The binder covers a β-sheet face and neighbouring loops of small ribosomal subunit protein bS6 from Aeriscardovia sp., a surface where hydrophobic and aromatic side chains lie among basic ones. It is an 86-residue minibinder that meets this surface mainly through helices 3 and 4.

Target sequence: MMAIINPSMEEASVKKLMDQFMSVVTKDGGEVKDIDYWGKRRLAYQINGLDDGFYLVAHFSCTPETCAELDRQMKLSENVVRTKVLREDRR

Starting design: PSPEERAARLAERMVRHSGAPDELLVDLLEEFGPGPDGAEVLFEALFNIVVGVDRAESPEERRRRARAIRRFMRAQDRLAARLAAR

Predicted starting complex, target first:
């Protein structure tokens, strides 16, 4: 998974938000492998009027149903500017 | 071409040319980025490179793609500065 988070958020708040999202994975027996916080970066092209974004990459495993629920919750959050989830294949 | 196709082509070019000067990489981002879908194309291209690191079949391939990520982010910063100066 890769995401751009609202740059107005402090890093500690981003980590708290991500803990909430990752609880969706762990609740269903999934595994969170790591979350790599890249930090605030300038955007070449504005997104929702924003010139910056907080980038992160997370690795986890989950069922198709859990991935869909995670994606749904992230897209409902006002602080998630962009997200893309790719399910890890256990094969 | 669709935003997905443009993103895939940009990702391939960034990986292939990850050793090139910054100005060439900035030009690549600007070539593929203009239009209403530019932000999506850049995000999708970067995502494709990140996935390529996870799926790399050799350490050399992994290192090449990891370098491409760093170069992409630096080129994006430079492109942002270029566009702001206009």

All structures and binding effects described here are inferred by computation, not observed in experiments. Each candidate is built on and compared with the incumbent, the best design so far. Residues belong to the binder unless marked as the target's.

## Candidate 1

What does Glu44His + Leu83Trp do to the starting design?

Result: It ranks worse and is dropped. On helix 3, His44 trades glutamate's salt bridge with target Lys84 for a hydrogen bond. On helix 4, Trp83 lies against target Tyr45 as leucine does. Losing the charge pair may outweigh small gains elsewhere, though neither substitution is tested alone.

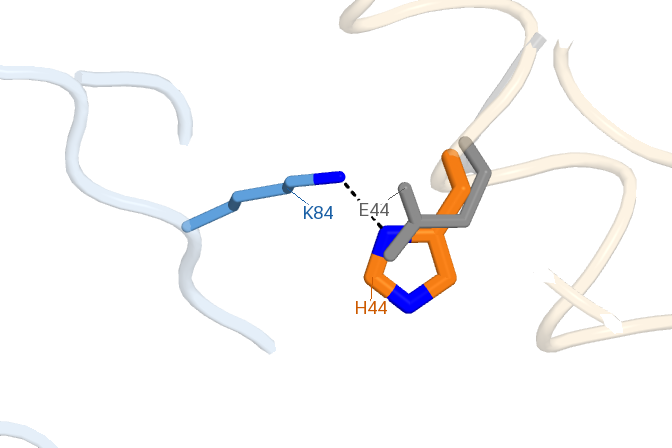
Glu44His beside target Lys84, with the old side chain gray, the new one orange and the target blue. Each close-up shows one of several predicted models, with close polar atoms joined by dashes; the discussion ignores those that don't recur across predictions.

## Candidate 2

How does Arg16Glu + Pro34Ala fare?

Result: It ranks better and becomes the incumbent. Position 16, in helix 1, has no lasting target contact before or after, and loop position 34 only grazes target Tyr45 either way. The contacts do not explain the gain.

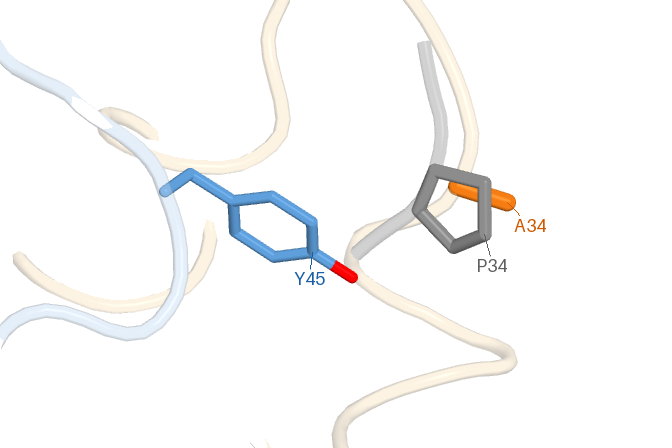
Pro34Ala near target Tyr45.

## Candidate 3

What follows from Asp77Glu + Ala81Gln, both on helix 4?

Result: The pair is predicted to strengthen binding and is kept. Position 77 gives up a salt bridge with target Arg41, and both new side chains merely brush target Arg42. That bridge seems dispensable, but the source of the improvement is unclear.

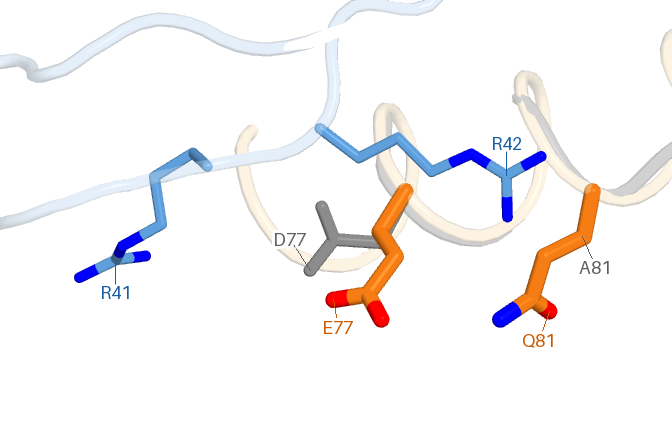
Asp77Glu + Ala81Gln with target Arg41 and Arg42.

## Candidate 4

Where does Phe47Glu + Leu83Tyr rank?

Result: Far worse than the incumbent. On helix 3, Glu47 still meets target Met2, Lys84 and Leu86, but burying a carboxylate in this largely hydrophobic patch is probably costly. Tyr83 adds a hydrogen bond to target Tyr45 while Leu79 loses contact with that ring, so it may share the blame.

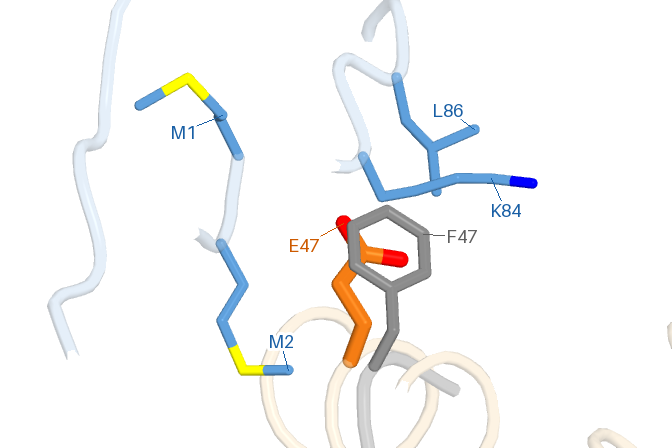
Phe47Glu among target Met1, Met2, Lys84 and Leu86.

## Candidate 5

What is the effect of Phe43Ala + Ala80Pro?

Result: It is predicted to weaken binding greatly. Phe43, on helix 3, spans target Met2, Ile4, Arg82, Thr83 and Lys84, whereas alanine reaches only the arginine. Position 80 shifts from target Arg42 to target Ala44. Both the vacated space and a proline straining helix 4 are plausible causes.

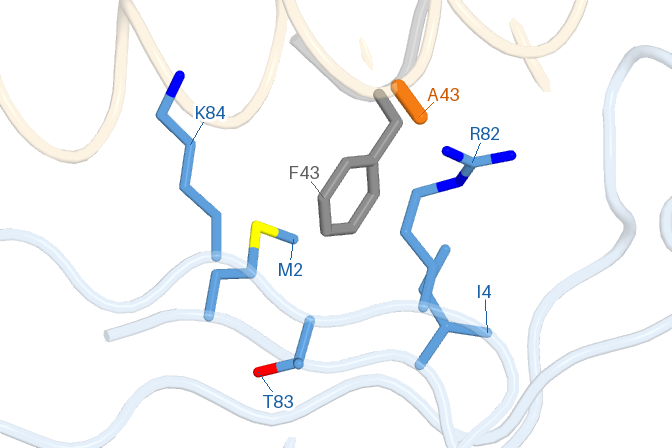
Phe43Ala with target Met2, Ile4, Arg82, Thr83 and Lys84.

## Candidate 6

How does Glu30Gln + Leu42Asn compare?

Result: It is far inferior by the score. Position 30, on helix 2, stays at the fringe of target Tyr45. Asn42, on helix 3, still rests against that ring, but a polar amide is probably a poorer partner for it than leucine.

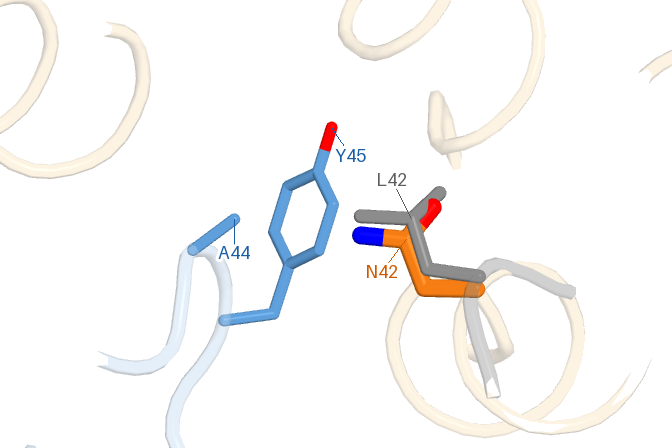
Leu42Asn beside target Ala44 and Tyr45.

## Candidate 7

What happens with Leu46Met + Ala84Pro?

Result: The candidate ranks far worse. Met46, on helix 3, keeps leucine's contacts with target Met2, Trp38 and Tyr55. Pro84 loses a faint contact with target Arg42, and the binder's Arg86 now approaches that same positive residue. Distortion at the end of helix 4 and charge repulsion may be responsible, though methionine is not cleared.

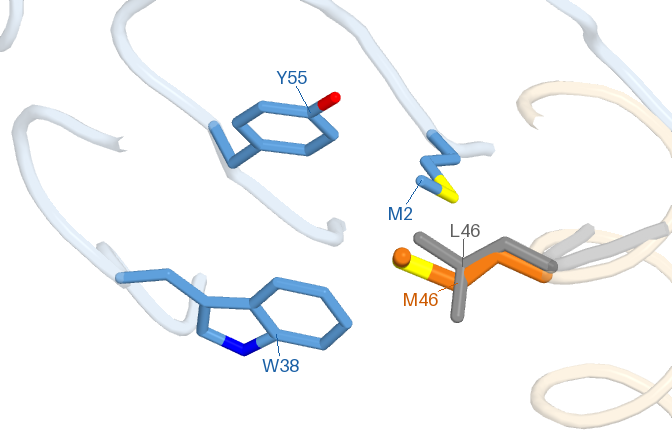
Leu46Met against target Met2, Trp38 and Tyr55.

## Candidate 8

What does Phe47Ile + Arg55Met bring?

Result: Binding is predicted to weaken sharply. Ile47 retains target Met2, Lys84 and Leu86 as neighbours, but Phe43 loses contact with that lysine, and position 55 no longer skims target Leu86. A branched side chain may fill this patch less well than a flat ring.

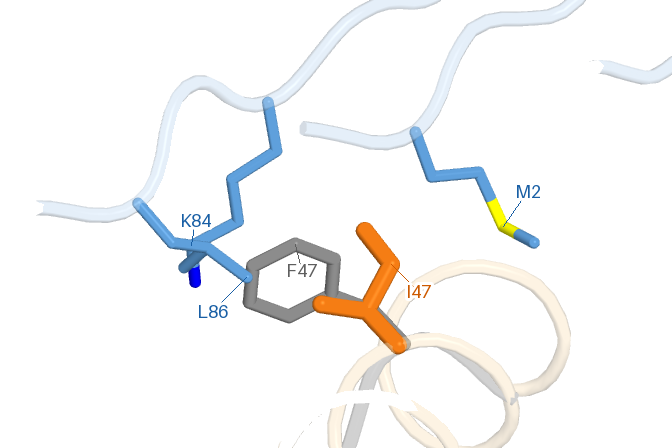
Phe47Ile with target Met2, Lys84 and Leu86.

## Candidate 9

What comes of Gly33Ala + Ala34Gly, where helix 2 meets a loop?

Result: The swap is superior by the score and is carried forward. Ala33 settles against target Tyr45, which Gly33 hardly reaches, while position 34 remains marginal. The added methyl probably helps cover the ring, and glycine may ease the turn.

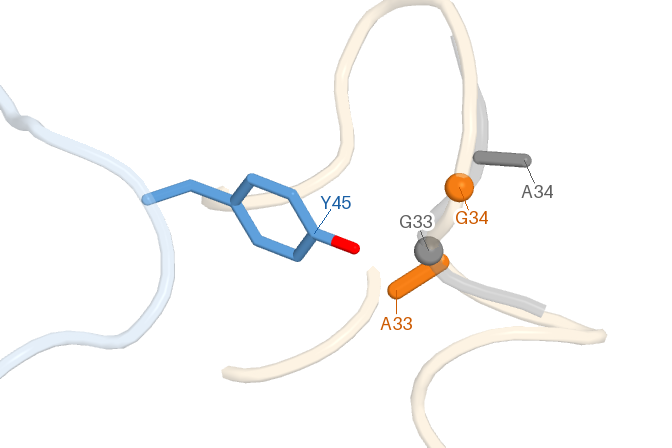
Gly33Ala + Ala34Gly beside target Tyr45.

## Candidate 10

How does Phe47Tyr + Ala80Val perform?

Result: It ranks worse. Tyr47 keeps the ring's contacts and adds a hydrogen bond to the backbone of target Leu86, while Val80 touches target Ala44 as well as target Arg42. The added contacts may not repay the cost of burying a hydroxyl or placing a β-branched residue in a helix.

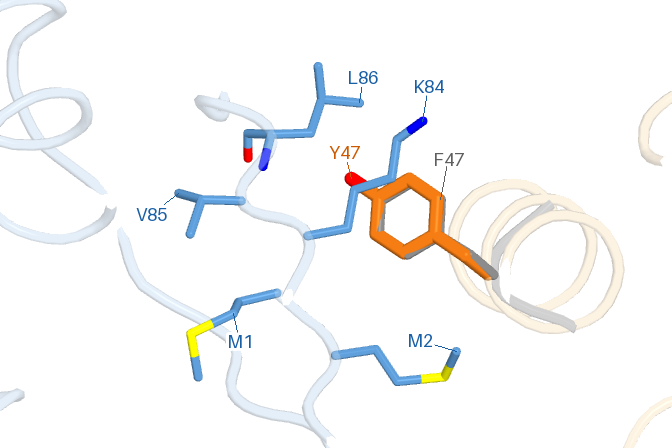
Phe47Tyr with target Met1, Met2, Lys84, Val85 and Leu86.

## Candidate 11

What about Glu4Arg + Ala80Val?

Result: The pair is inferior by the score. Position 4, in helix 1, has no stable target contact in either form, and Val80 again meets target Arg42 and Ala44. Two setbacks sharing valine suggest that alanine suits position 80 better, without proving it.

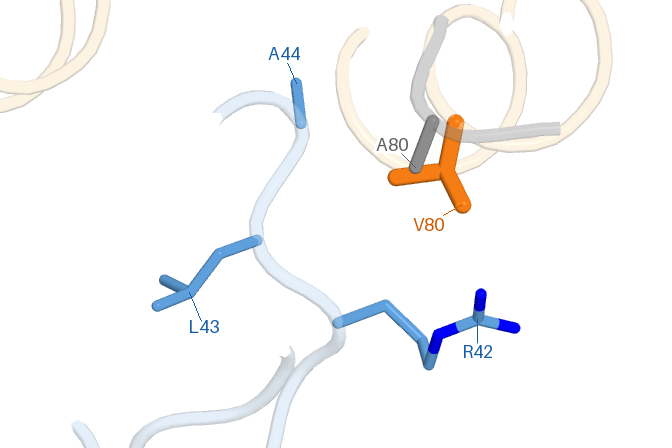
Ala80Val near target Arg42, Leu43 and Ala44.

## Candidate 12

Where does Val51Trp + Gln81Leu land?

Result: It ranks about level, so the incumbent stays. Trp51, on helix 3, leans on target Leu86 just as valine does, and position 81 still only grazes target Arg42. The extra bulk finds no new partner.

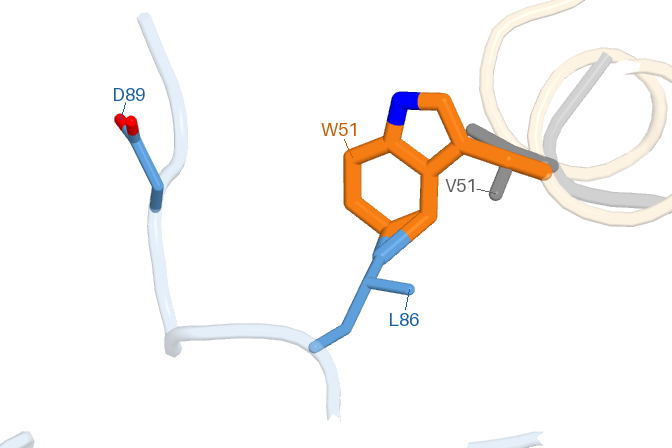
Val51Trp with target Leu86 and Asp89.

## Candidate 13

How does the design respond to Phe43Glu + Glu77Asp?

Result: It ranks far worse. Glu43 gains a salt bridge with target Arg82 and contact with target Ile47, but leaves target Met2, Ala3, Thr83 and Lys84. Glu44 also stops nestling against that lysine, while Asp77 remains peripheral. A charge pair apparently cannot replace the ring's broad coverage.

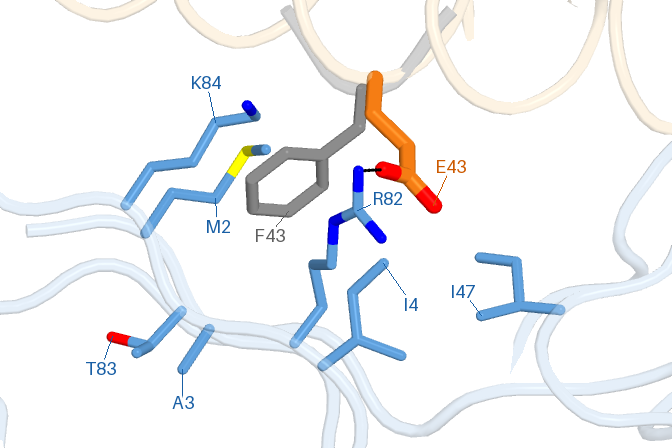
Phe43Glu among target Met2, Ala3, Ile4, Ile47, Arg82, Thr83 and Lys84.

## Candidate 14

What does Gly34Pro + Gln76Lys do?

Result: It is far inferior by the score. The binder cannot be placed reliably, so its new contacts are unknown. In the incumbent, Gln76 on helix 4 hydrogen-bonds to target Tyr55 and the backbone of target Arg42. Lysine probably cannot reproduce this and brings positive charge to a basic region. The starting design accommodates Pro34, which makes Lys76 the likelier cause.

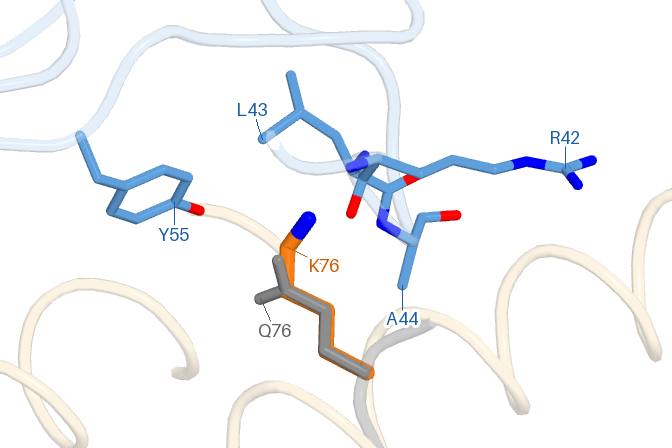
Gln76Lys, laid onto the earlier design's pose, with target Arg42, Leu43, Ala44 and Tyr55.

## Candidate 15

How does Glu40Arg + Leu46Val measure up?

Result: Predicted binding is essentially unchanged, and the incumbent remains. Position 40, on helix 3, scarcely reaches target Arg82 with either charge. Val46 loses target Tyr55 but keeps target Met2 and Trp38, suggesting that a smaller hydrophobic residue can serve here.

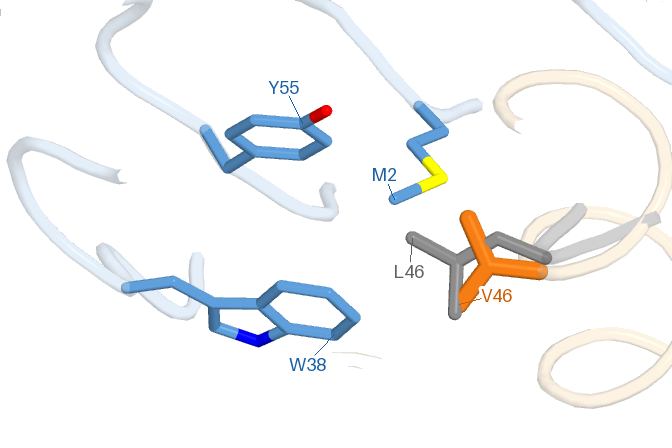
Leu46Val with target Met2, Trp38 and Tyr55.

## Candidate 16

What results from Val50Glu + Asp54Glu, both on helix 3?

Result: The candidate ranks about the same and is not adopted. Glu50 leaves target Trp38, keeps target Val57, and gains target Met2 plus a hydrogen bond to target His59. Glu54 preserves aspartate's hydrogen bond to that histidine and also rests against it. The gains may offset the lost hydrophobic contact.

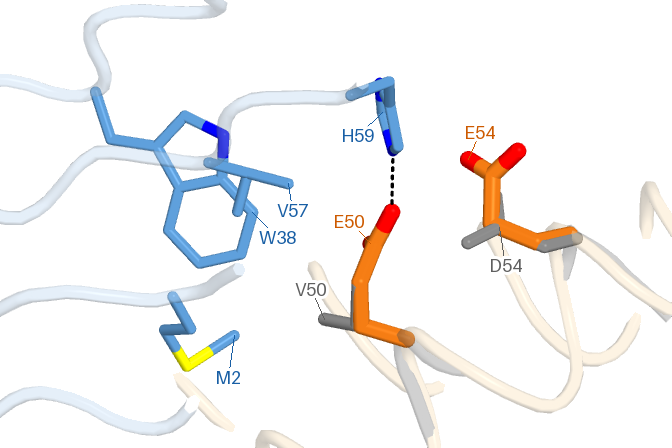
Val50Glu + Asp54Glu with target Met2, Trp38, Val57 and His59.

## What this target wants

The best design overall is candidate 9: PSPEERAARLAERMVEHSGAPDELLVDLLEEFAGGPDGAEVLFEALFNIVVGVDRAESPEERRRRARAIRRFMRAQERLAQRLAAR

It carries Arg16Glu + Gly33Ala + Pro34Gly + Asp77Glu + Ala81Gln, ranks far better than the start and has a confidently predicted interface.

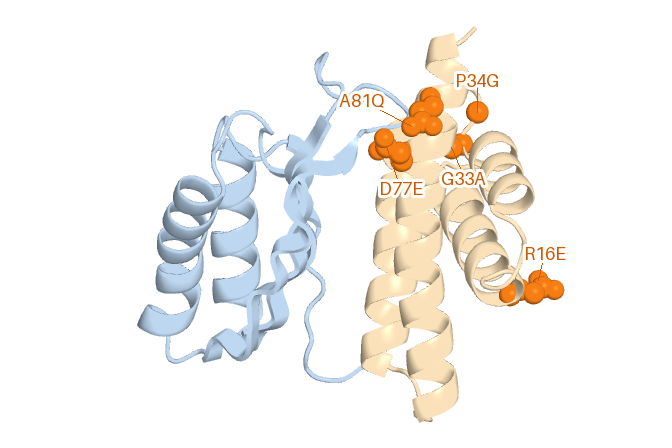
The final complex, with the target pale blue, the binder pale orange and side chains that differ from the start as orange spheres.

The predictions favor a hydrophobic face on helix 3, centred on Phe43 and Phe47 over the strands bearing target Met2 and Lys84. Every candidate replacing either ring ranks lower, although each also carries a second substitution. Around target Tyr45, they favor nonpolar cover from Ala33, Leu42, Leu79 and Leu83. Leu46, Val50, Ile69 and Met73 cover target Trp38.

The favored polar contacts are Gln76 with target Tyr55 and the target Arg42 backbone, Glu44 with target Lys84, and an acidic residue at 54 with target His59. There appears to be latitude for valine at 46, glutamate at 50 and tryptophan at 51, while position 80 seems best left as alanine.

The predictions argue against charge at 43 or 47, a polar residue at 42, lysine at 76 and proline in helix 4. They favor preserving the central packing while adjusting the rim of the interface.